Interviewer: A loop of this target, an alphaproteobacterial CENP-V/GFA domain-containing protein, carries a tryptophan, the bulkiest side chain at the site.

The target reads: MTELHGECMCGAVTITATPARAALGACHCDMCRRWTSSAYVSFPVEPGYAALGPVKVYGSSDWAERAFCGTCGSVLWYRITLPGKMHGQTQMAAGLFENAGGNALKLELYIDKKPEGYAFAGERRQMTQAEVEAMYAPSDLGDSQ

The starting binder reads: GRRRRRRRRQEQALHDFNMAFMWFQADLDDEASKKMLAEIRRLASRLIRRGGFTARDFVAVEDAIEAKDLDRLRAFIRKLRRRLRR

Here is the predicted structure of the unmutated complex.
């Protein structure tokens, strides 16, 4: 995977990151909609990404944080903060990168929370809240596809 | 108000729990561990709504899975069931 360079709306935050997978996910949950106005469209990144500039974070729970630019408010990342194996796993905001880093939208989460008035074009895997809560990681389903 | 803020916090915690859990289980190939994780997730989802399952509880589950310690997982399930009865 090729290293990508991105920046917030005002340019004060710059990010250098390598996608862990060449796939965009879209989360339609209530929190992501309040955070981004629509869906949080993101891709997972390898550990050790760099962020320079005025990053601010909102600790959304004991489990995770949501980051934004302290100058312009641009959405930056969602990161797991709980100690252990999952610590630091990061979903980087696709909008920080030209053409969303060249990645295609492959998965929509919490599709039952998406407002009726819009949709992404095309077909792809979609999971409701109940499906997310009832099933294990998408890798089990993705391996069979 | 205070009720709305509490509901928002519970909603955030449940979402973050689901994301962490989904990402953790990707490489499990042991059927007994999968069944125990499904039960833990089910119990934890109910407990999280009232603050009865924490990030430290999740780390304990990770440790037991990594050690392949099914007895610790069973004991943990019993502990969660007791918490739900309160």
């Amino acid at each position: 995977m090729t290293e990508l360079h991105g920046e917030c709306m005002c340019g004060a935050v710059t990010i250098t990151a390598t996608p862990a997978r060449a796939a965009l996910g879209a989360c339609h949950c209530d929190m992501c909609r309040r955070w981004t106005s629509s869906a949080y469209v993101s891709f997972p990144v390898e550990p050790g990404y760099a962020a320079l500039g005025p990053v601010k974070v909102y600790g959304s729970s004991d489990w995770a944080e949501r980051a934004f630019c302290g100058t312009c408010g641009s959405v930056l990342w969602y990161r797991i903060t709980l100690p252990g194996k999952m610590h630091g796993q990061t979903q980087m905001a696709a909008g920080l990168f030209e053409n969303a880093g060249g990645n295609a939208l492959k998965l929509e989460l919490y599709i039952d929370k998406k407002p009726e008035g819009y949709a992404f074009a095309g077909e792809r895997r979609q999971m409701t809240q109940a499906e997310v809560e009832a099933m294990y990681a998408p890798s089990d389903l993705g391996d069979s596809q | 108000g205070r009720r709305r803020r509490r509901r928002r916090r519970q909603e955030q915690a449940l979402h973050d729990f689901n994301m962490a859990f989904m990402w953790f289980q990707a490489d499990l190939d042991d059927e007994a561990s999968k069944k125990m994780l499904a039960e833990i997730r089910r119990l934890a989802s109910r407990l999280i709504r009232r603050g009865g399952f924490t990030a430290r509880d999740f780390v304990a589950v990770e440790d037991a899975i990594e050690a392949k310690d099914l007895d610790r997982l069973r004991a943990f399930i019993r502990k969660l069931r007791r918490r739900l009865r309160r």

Designer: All structures and binding outcomes here are computed, not measured. Each mutant changes the reference, the best binder so far.

Interviewer: The start has no reliable pose, so helix 1's Phe17 has no known partner. Is F17A favourable?

Designer: Yes, predicted favourable, and it becomes the reference. Ala17 rests against target Trp63, suggesting that a small side chain leaves room for that ring.

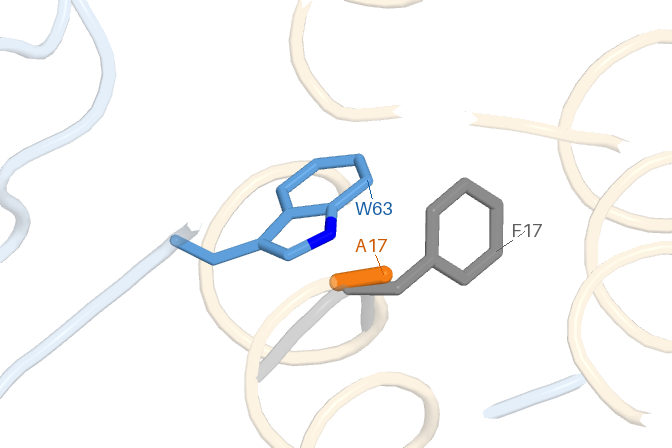
F17A beside target Trp63, with the old side chain gray, the new orange and target residues blue. These views use one predicted model apiece and draw its polar contacts as dashes; the discussion ignores those that don't recur across predictions.

Interviewer: Leu14 grazes target Glu133, and Glu62, in helix 3, hydrogen-bonds to the target backbone at Lys85 and Met86. Does L14V+E62Q reduce affinity?

Designer: No, predicted affinity rises, and both stay. Val14 still only grazes, while Gln62 adds a backbone bond to target Pro83. An amide can donate as well as accept hydrogen bonds, which may suit this loop.

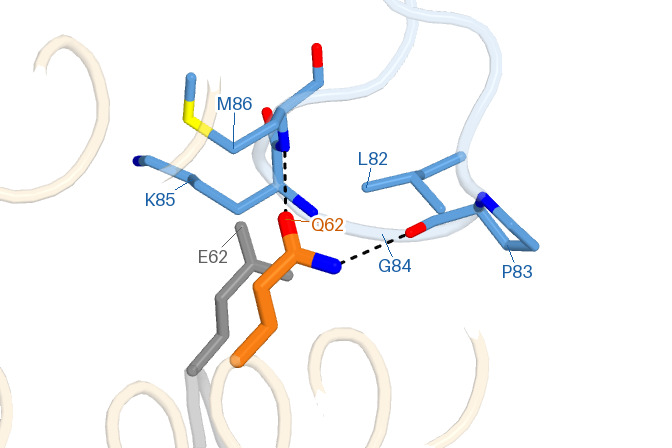
E62Q beside target Pro83, Lys85 and Met86.

Interviewer: Gln12 bonds to target Tyr58, Trp23 meets target Tyr78 and Ile80, Phe24 target Met86, and Ala55 target Trp63. How would Q12Y+W23F+F24W+A55H fare?

Designer: Likely far worse than the reference. No reliable pose remains. Three positions grow, so crowding is plausible, but no single change can be blamed.

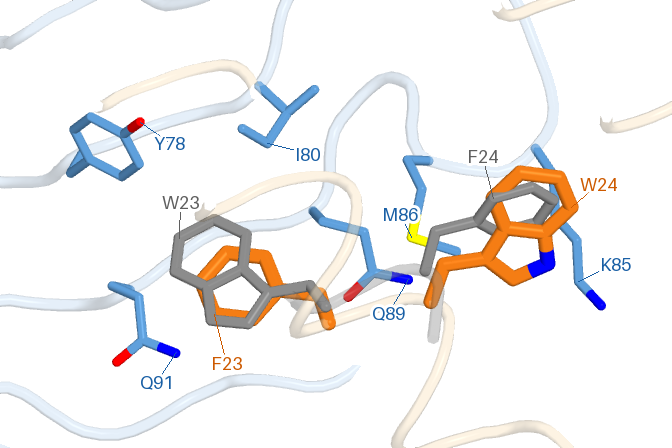
W23F+F24W near target Tyr78, Ile80 and Met86.

Interviewer: Neither Gln25 nor Leu84 steadily touches the target. Is Q25A+L84Y favourable?

Designer: Neutral in the prediction, so neither stays. Ala25 just brushes target Ala137, and Tyr84 finds no partner.

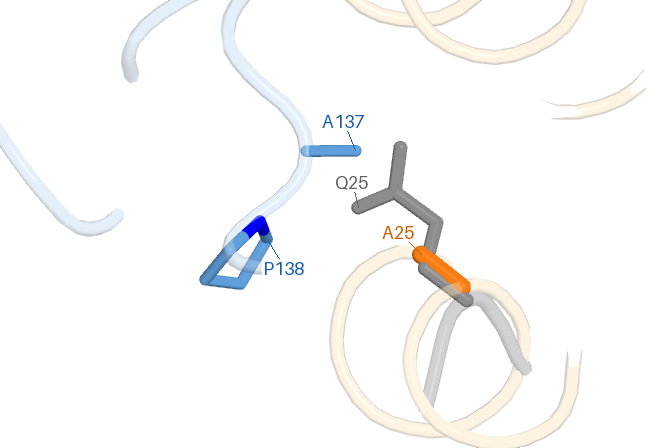
Q25A near target Ala137 and Pro138.

Interviewer: Glu39 brushes target Met135, Arg41 bonds to target Val132's backbone, and Glu66 lies against target Lys85. Does E39R+R41A+E66V reduce affinity?

Designer: No, modelled affinity increases, and all three stay. Arg39 has no steady partner, and Val66 keeps the lysine contact. Binder Ala41, Phe21 and Gln25 now meet target Tyr136, so shortening residue 41 may let that stretch settle closer.

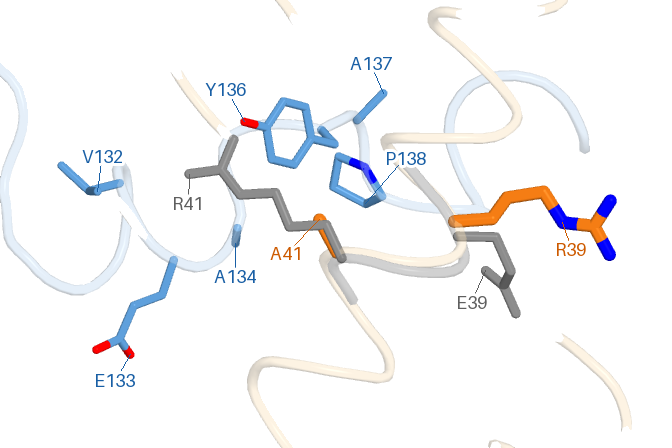
R41A+E39R near target Val132 and Tyr136.

Interviewer: Trp23 lies against target Tyr78, Ile80 and Gln91, and Thr54 skims target Trp63. How would W23L+T54S fare?

Designer: Likely better, making a new reference. Both keep their partners, and binder Ala13 gains packing and a backbone bond to target Trp63. The smaller leucine perhaps lets helix 1 seat better.

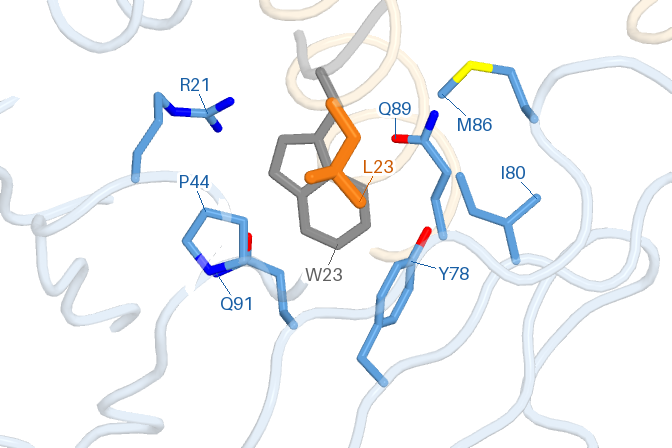
W23L near target Tyr78, Ile80 and Gln91.

Interviewer: Gln12 contacts target Met31 and Tyr58, Ala26 grazes target Arg21, Ala38 meets target Met135, and Arg56 is free. Is Q12P+A26R+A38R+R56E favourable?

Designer: No, predicted strongly unfavourable. Pro12 loses the bond to target Tyr58, and binder Ala13 leaves target Trp63. Proline may distort the helix, while Arg26 brings like charge near target Arg21.

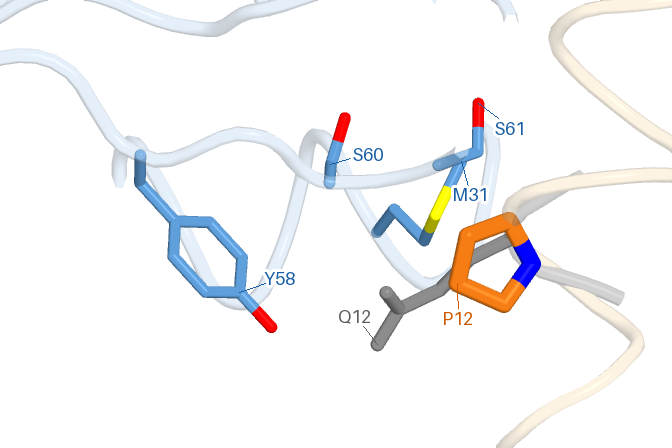
Q12P near target Met31, Tyr58 and Ser60.

Interviewer: His15 touches target Cys29, Met31 and Tyr110. Ala20 touches target Ile80 and bonds through its backbone to target Tyr78, and Arg86 is free. Does H15Q+A20L+R86Q reduce affinity?

Designer: Yes, computed affinity falls sharply. Gln15 loses target Met31. Leu20 reaches target Trp63 and Leu82, but its backbone bond goes and binder Leu23 leaves target Tyr78, suggesting that the bulk displaces the helix.

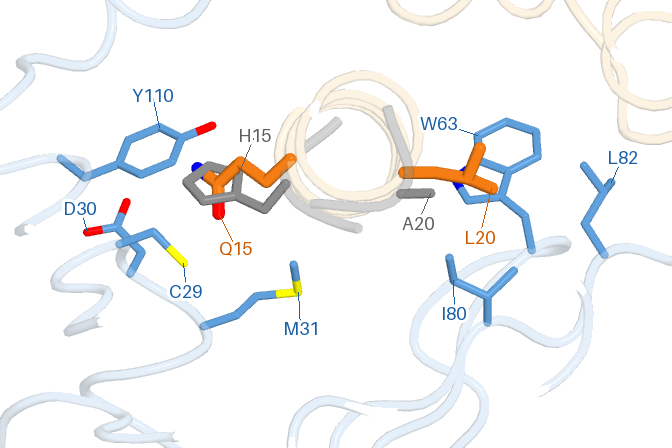
H15Q+A20L near target Met31, Trp63, Ile80 and Tyr110.

Interviewer: Phe58, in helix 3, covers target Trp63 and Leu82. With Ala20 and Ala26 placed as before, how would A20L+A26R+F58L fare?

Designer: Likely on par with the reference, which stands. Leu58 keeps both partners, and Leu20 shares them while also touching target Ile80 and Met86. Shrinking residue 58 may make room for it.

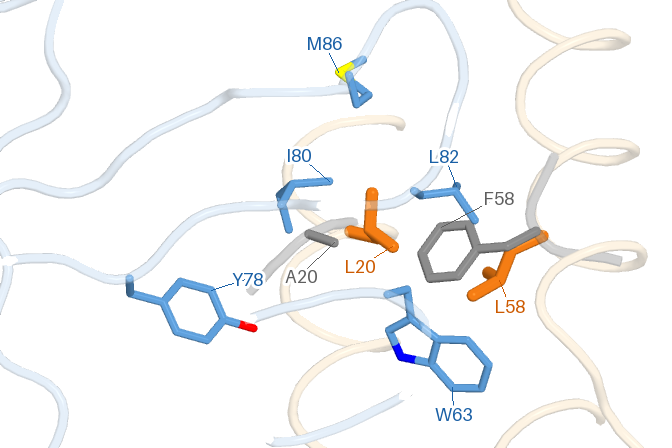
A20L+F58L near target Trp63, Ile80, Leu82 and Met86.

Interviewer: Asp16 bonds to target Ser60 and Ser61 and forms a salt bridge with target Arg66. Leu23 meets target Tyr78 and Ile80, and Val59 target Pro83. Is D16S+L23M+V59A favourable?

Designer: No, predicted very unfavourable. Of those polar links, Ser16 keeps only a bond to target Ser61. Losing the charge is the likeliest cause, though Met23 and Ala59 also loosen from target Tyr78 and Pro83, respectively.

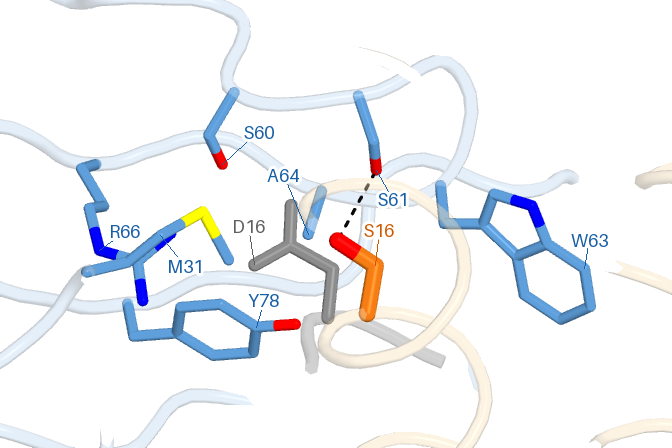
D16S near target Ser60, Ser61 and Arg66.

Interviewer: Ala26 still skims target Arg21, and Phe58 covers target Trp63 and Leu82. Does A26R+F58L reduce affinity?

Designer: Yes, predicted affinity decreases. Arg26 again faces a like charge, and Leu58 keeps its partners. Adding A20L to this pair gives parity, so Leu20 may fill space that Phe58 vacates.

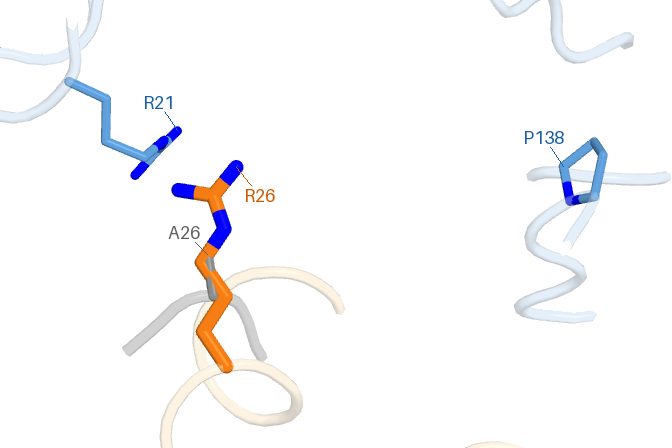
A26R near target Arg21.

Interviewer: Gln25 now meets target Met135 and Pro138, Lys34 is free, and Ser45, in helix 2, touches target Glu133. How would Q25A+K34R+S45R+F58L fare?

Designer: Likely level with the reference, so nothing stays. Ala25 loses the proline and Arg34 barely reaches the target. Arg45 forms a salt bridge with target Glu133, perhaps offsetting a cost from Leu58.

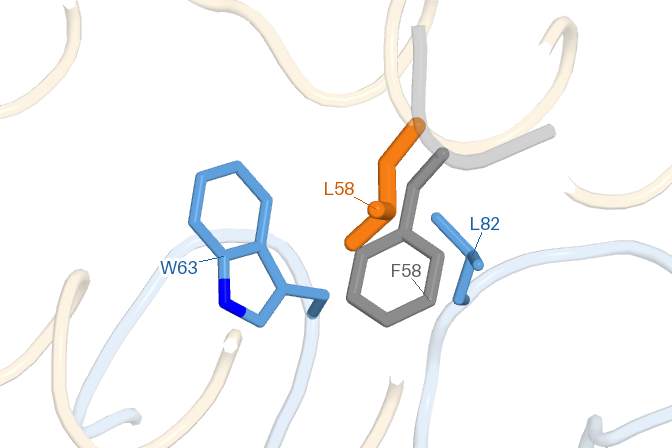
F58L beside target Trp63 and Leu82.

Interviewer: Gln12 bonds to target Tyr58, Leu23 meets target Ile80, Arg49 pairs with target Glu133, and Gln62 holds the target loop's backbone. Is Q12W+L23F+R49Q+Q62Y favourable?

Designer: No, the model finds it strongly unfavourable. Phe23 adds contacts, including target Met86, but the other three lose their hydrogen bonds or salt bridge. Extra packing apparently cannot replace those links.

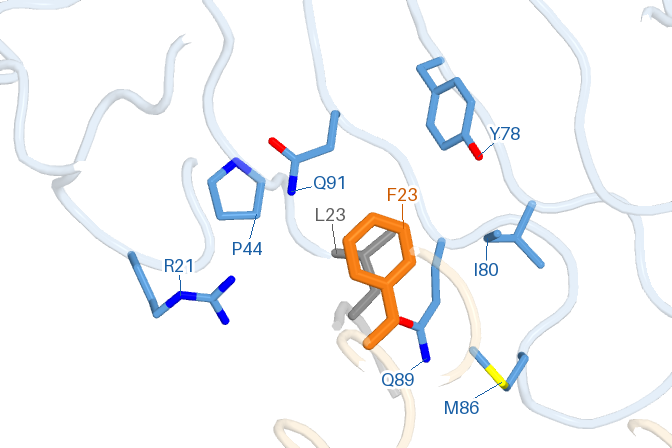
L23F near target Tyr78, Ile80, Met86 and Gln89.

Interviewer: Ala20 still sits by target Tyr78 and Ile80. Does A20L alone reduce affinity?

Designer: Yes, predicted affinity drops steeply. Leu20 gains target Trp63 and Leu82, but loses its backbone bond, and binder Leu23 leaves target Tyr78. With Phe58 on the same patch, crowding seems likely.

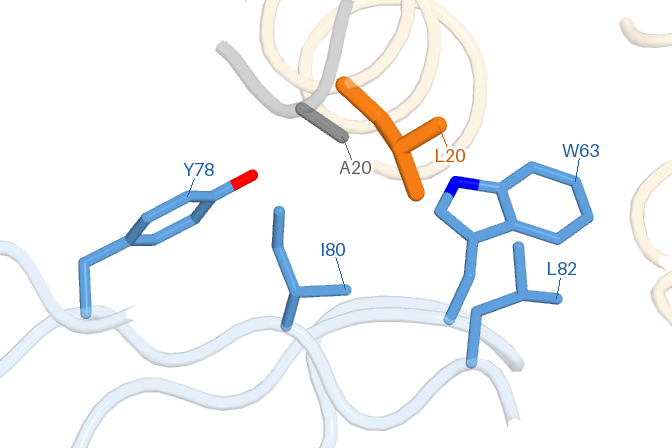
A20L near target Trp63, Tyr78, Ile80 and Leu82.

Interviewer: Glu31 has no steady partner, and Phe58 covers its usual two. How would E31L+F58L fare?

Designer: Likely much worse than the reference. Leu31 finds no partner, Leu58 keeps both, and binder Asn18 loses its bond to target Tyr110. The patch may be underfilled, but the contacts don't explain so large a drop.

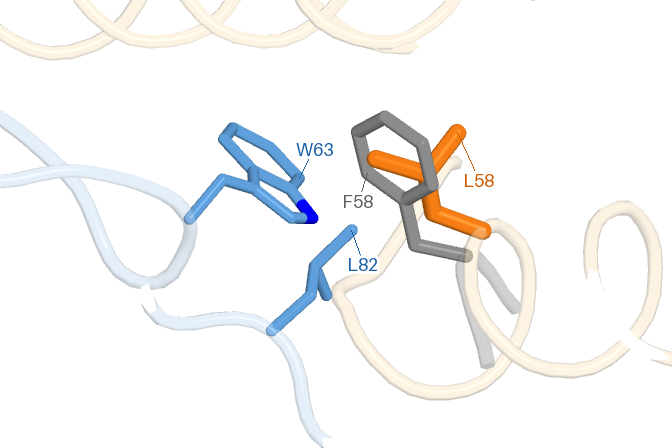
F58L against target Trp63 and Leu82.

Interviewer: His15 meets target Tyr110, Ala20 target Ile80, Ser45 target Glu133, and Phe58 target Trp63. Is H15Q+A20L+S45R+F58L favourable?

Designer: Yes, predicted favourable, and all four stay. Gln15 hydrogen-bonds to target Tyr110, and Arg45 engages both the charge and backbone of target Glu133. Leu20 again reaches target Met86. The leucines probably complement each other, with the polar links supplying the gain.

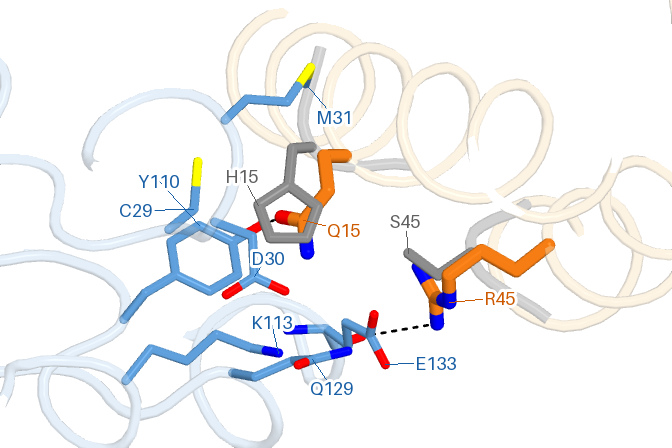
H15Q+S45R near target Met31, Tyr110 and Glu133.

Interviewer: Ala17 rests on target Trp63, Arg45 pairs with target Glu133, and Gln62 holds the loop. Does A17S+R45D+Q62S reduce affinity?

Designer: Yes, computed affinity falls a long way. Ser17 keeps its contact, but Asp45 puts negative charge beside the glutamate, and Ser62 seems too short for the backbone bonds. Either could be responsible.

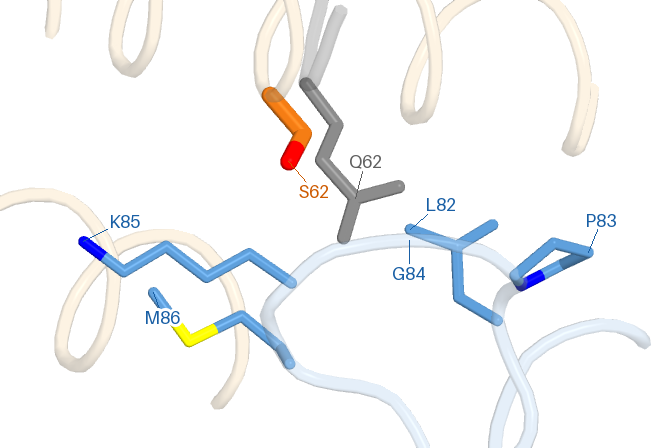
Q62S near target Pro83, Lys85 and Met86.

Interviewer: Ala26 now grazes target Asp143, and Phe76, in helix 4, has no steady target contact. How would A26R+F76L fare?

Designer: Likely on par, so the reference stands. Arg26 touches target Gly142 but nears target Arg21, possibly cancelling any benefit. Leu76 stays off the interface.

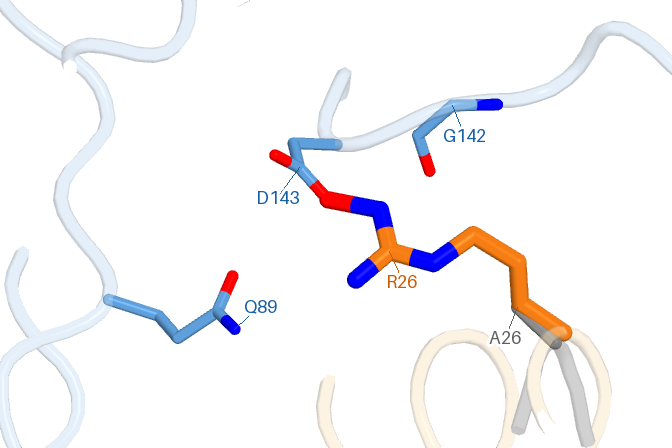
A26R near target Gly142 and Asp143.

Interviewer: Which design is best overall?

Designer: The one completed by H15Q+A20L+S45R+F58L, with a confident modelled interface and far better predicted binding than the start.

Its sequence is: GRRRRRRRRQEQAVQDANMLFMLFQADLDDEASKKMLARIARLARRLIRRGGFSARDLVAVQDAIVAKDLDRLRAFIRKLRRRLRR

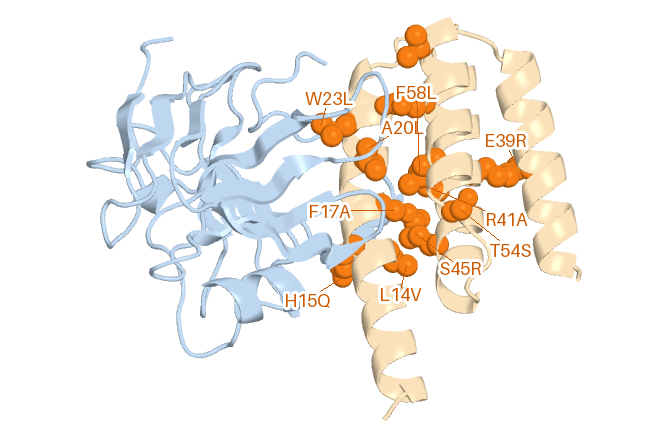
The final complex, target pale blue and binder pale orange, with side chains that differ from the start as orange spheres.

Interviewer: What does this target want from a binder?

Designer: The predictions favour fitted packing around target Trp63, Ile80 and Leu82: a small residue at binder position 17, leucine at 23, and leucines at 20 and 58 together. Around that, they favour binder Asp16 facing target Ser60, Ser61 and Arg66, a positive residue at 45 for target Glu133, and glutamines at 12, 15 and 62 for target Tyr58, Tyr110 and the Pro83 to Met86 backbone, respectively.

They disfavour Leu20 alongside Phe58 and, judging from combined changes, proline or aromatics at binder position 12, negative charge at 45, and giving up the polar links at 16 or 62.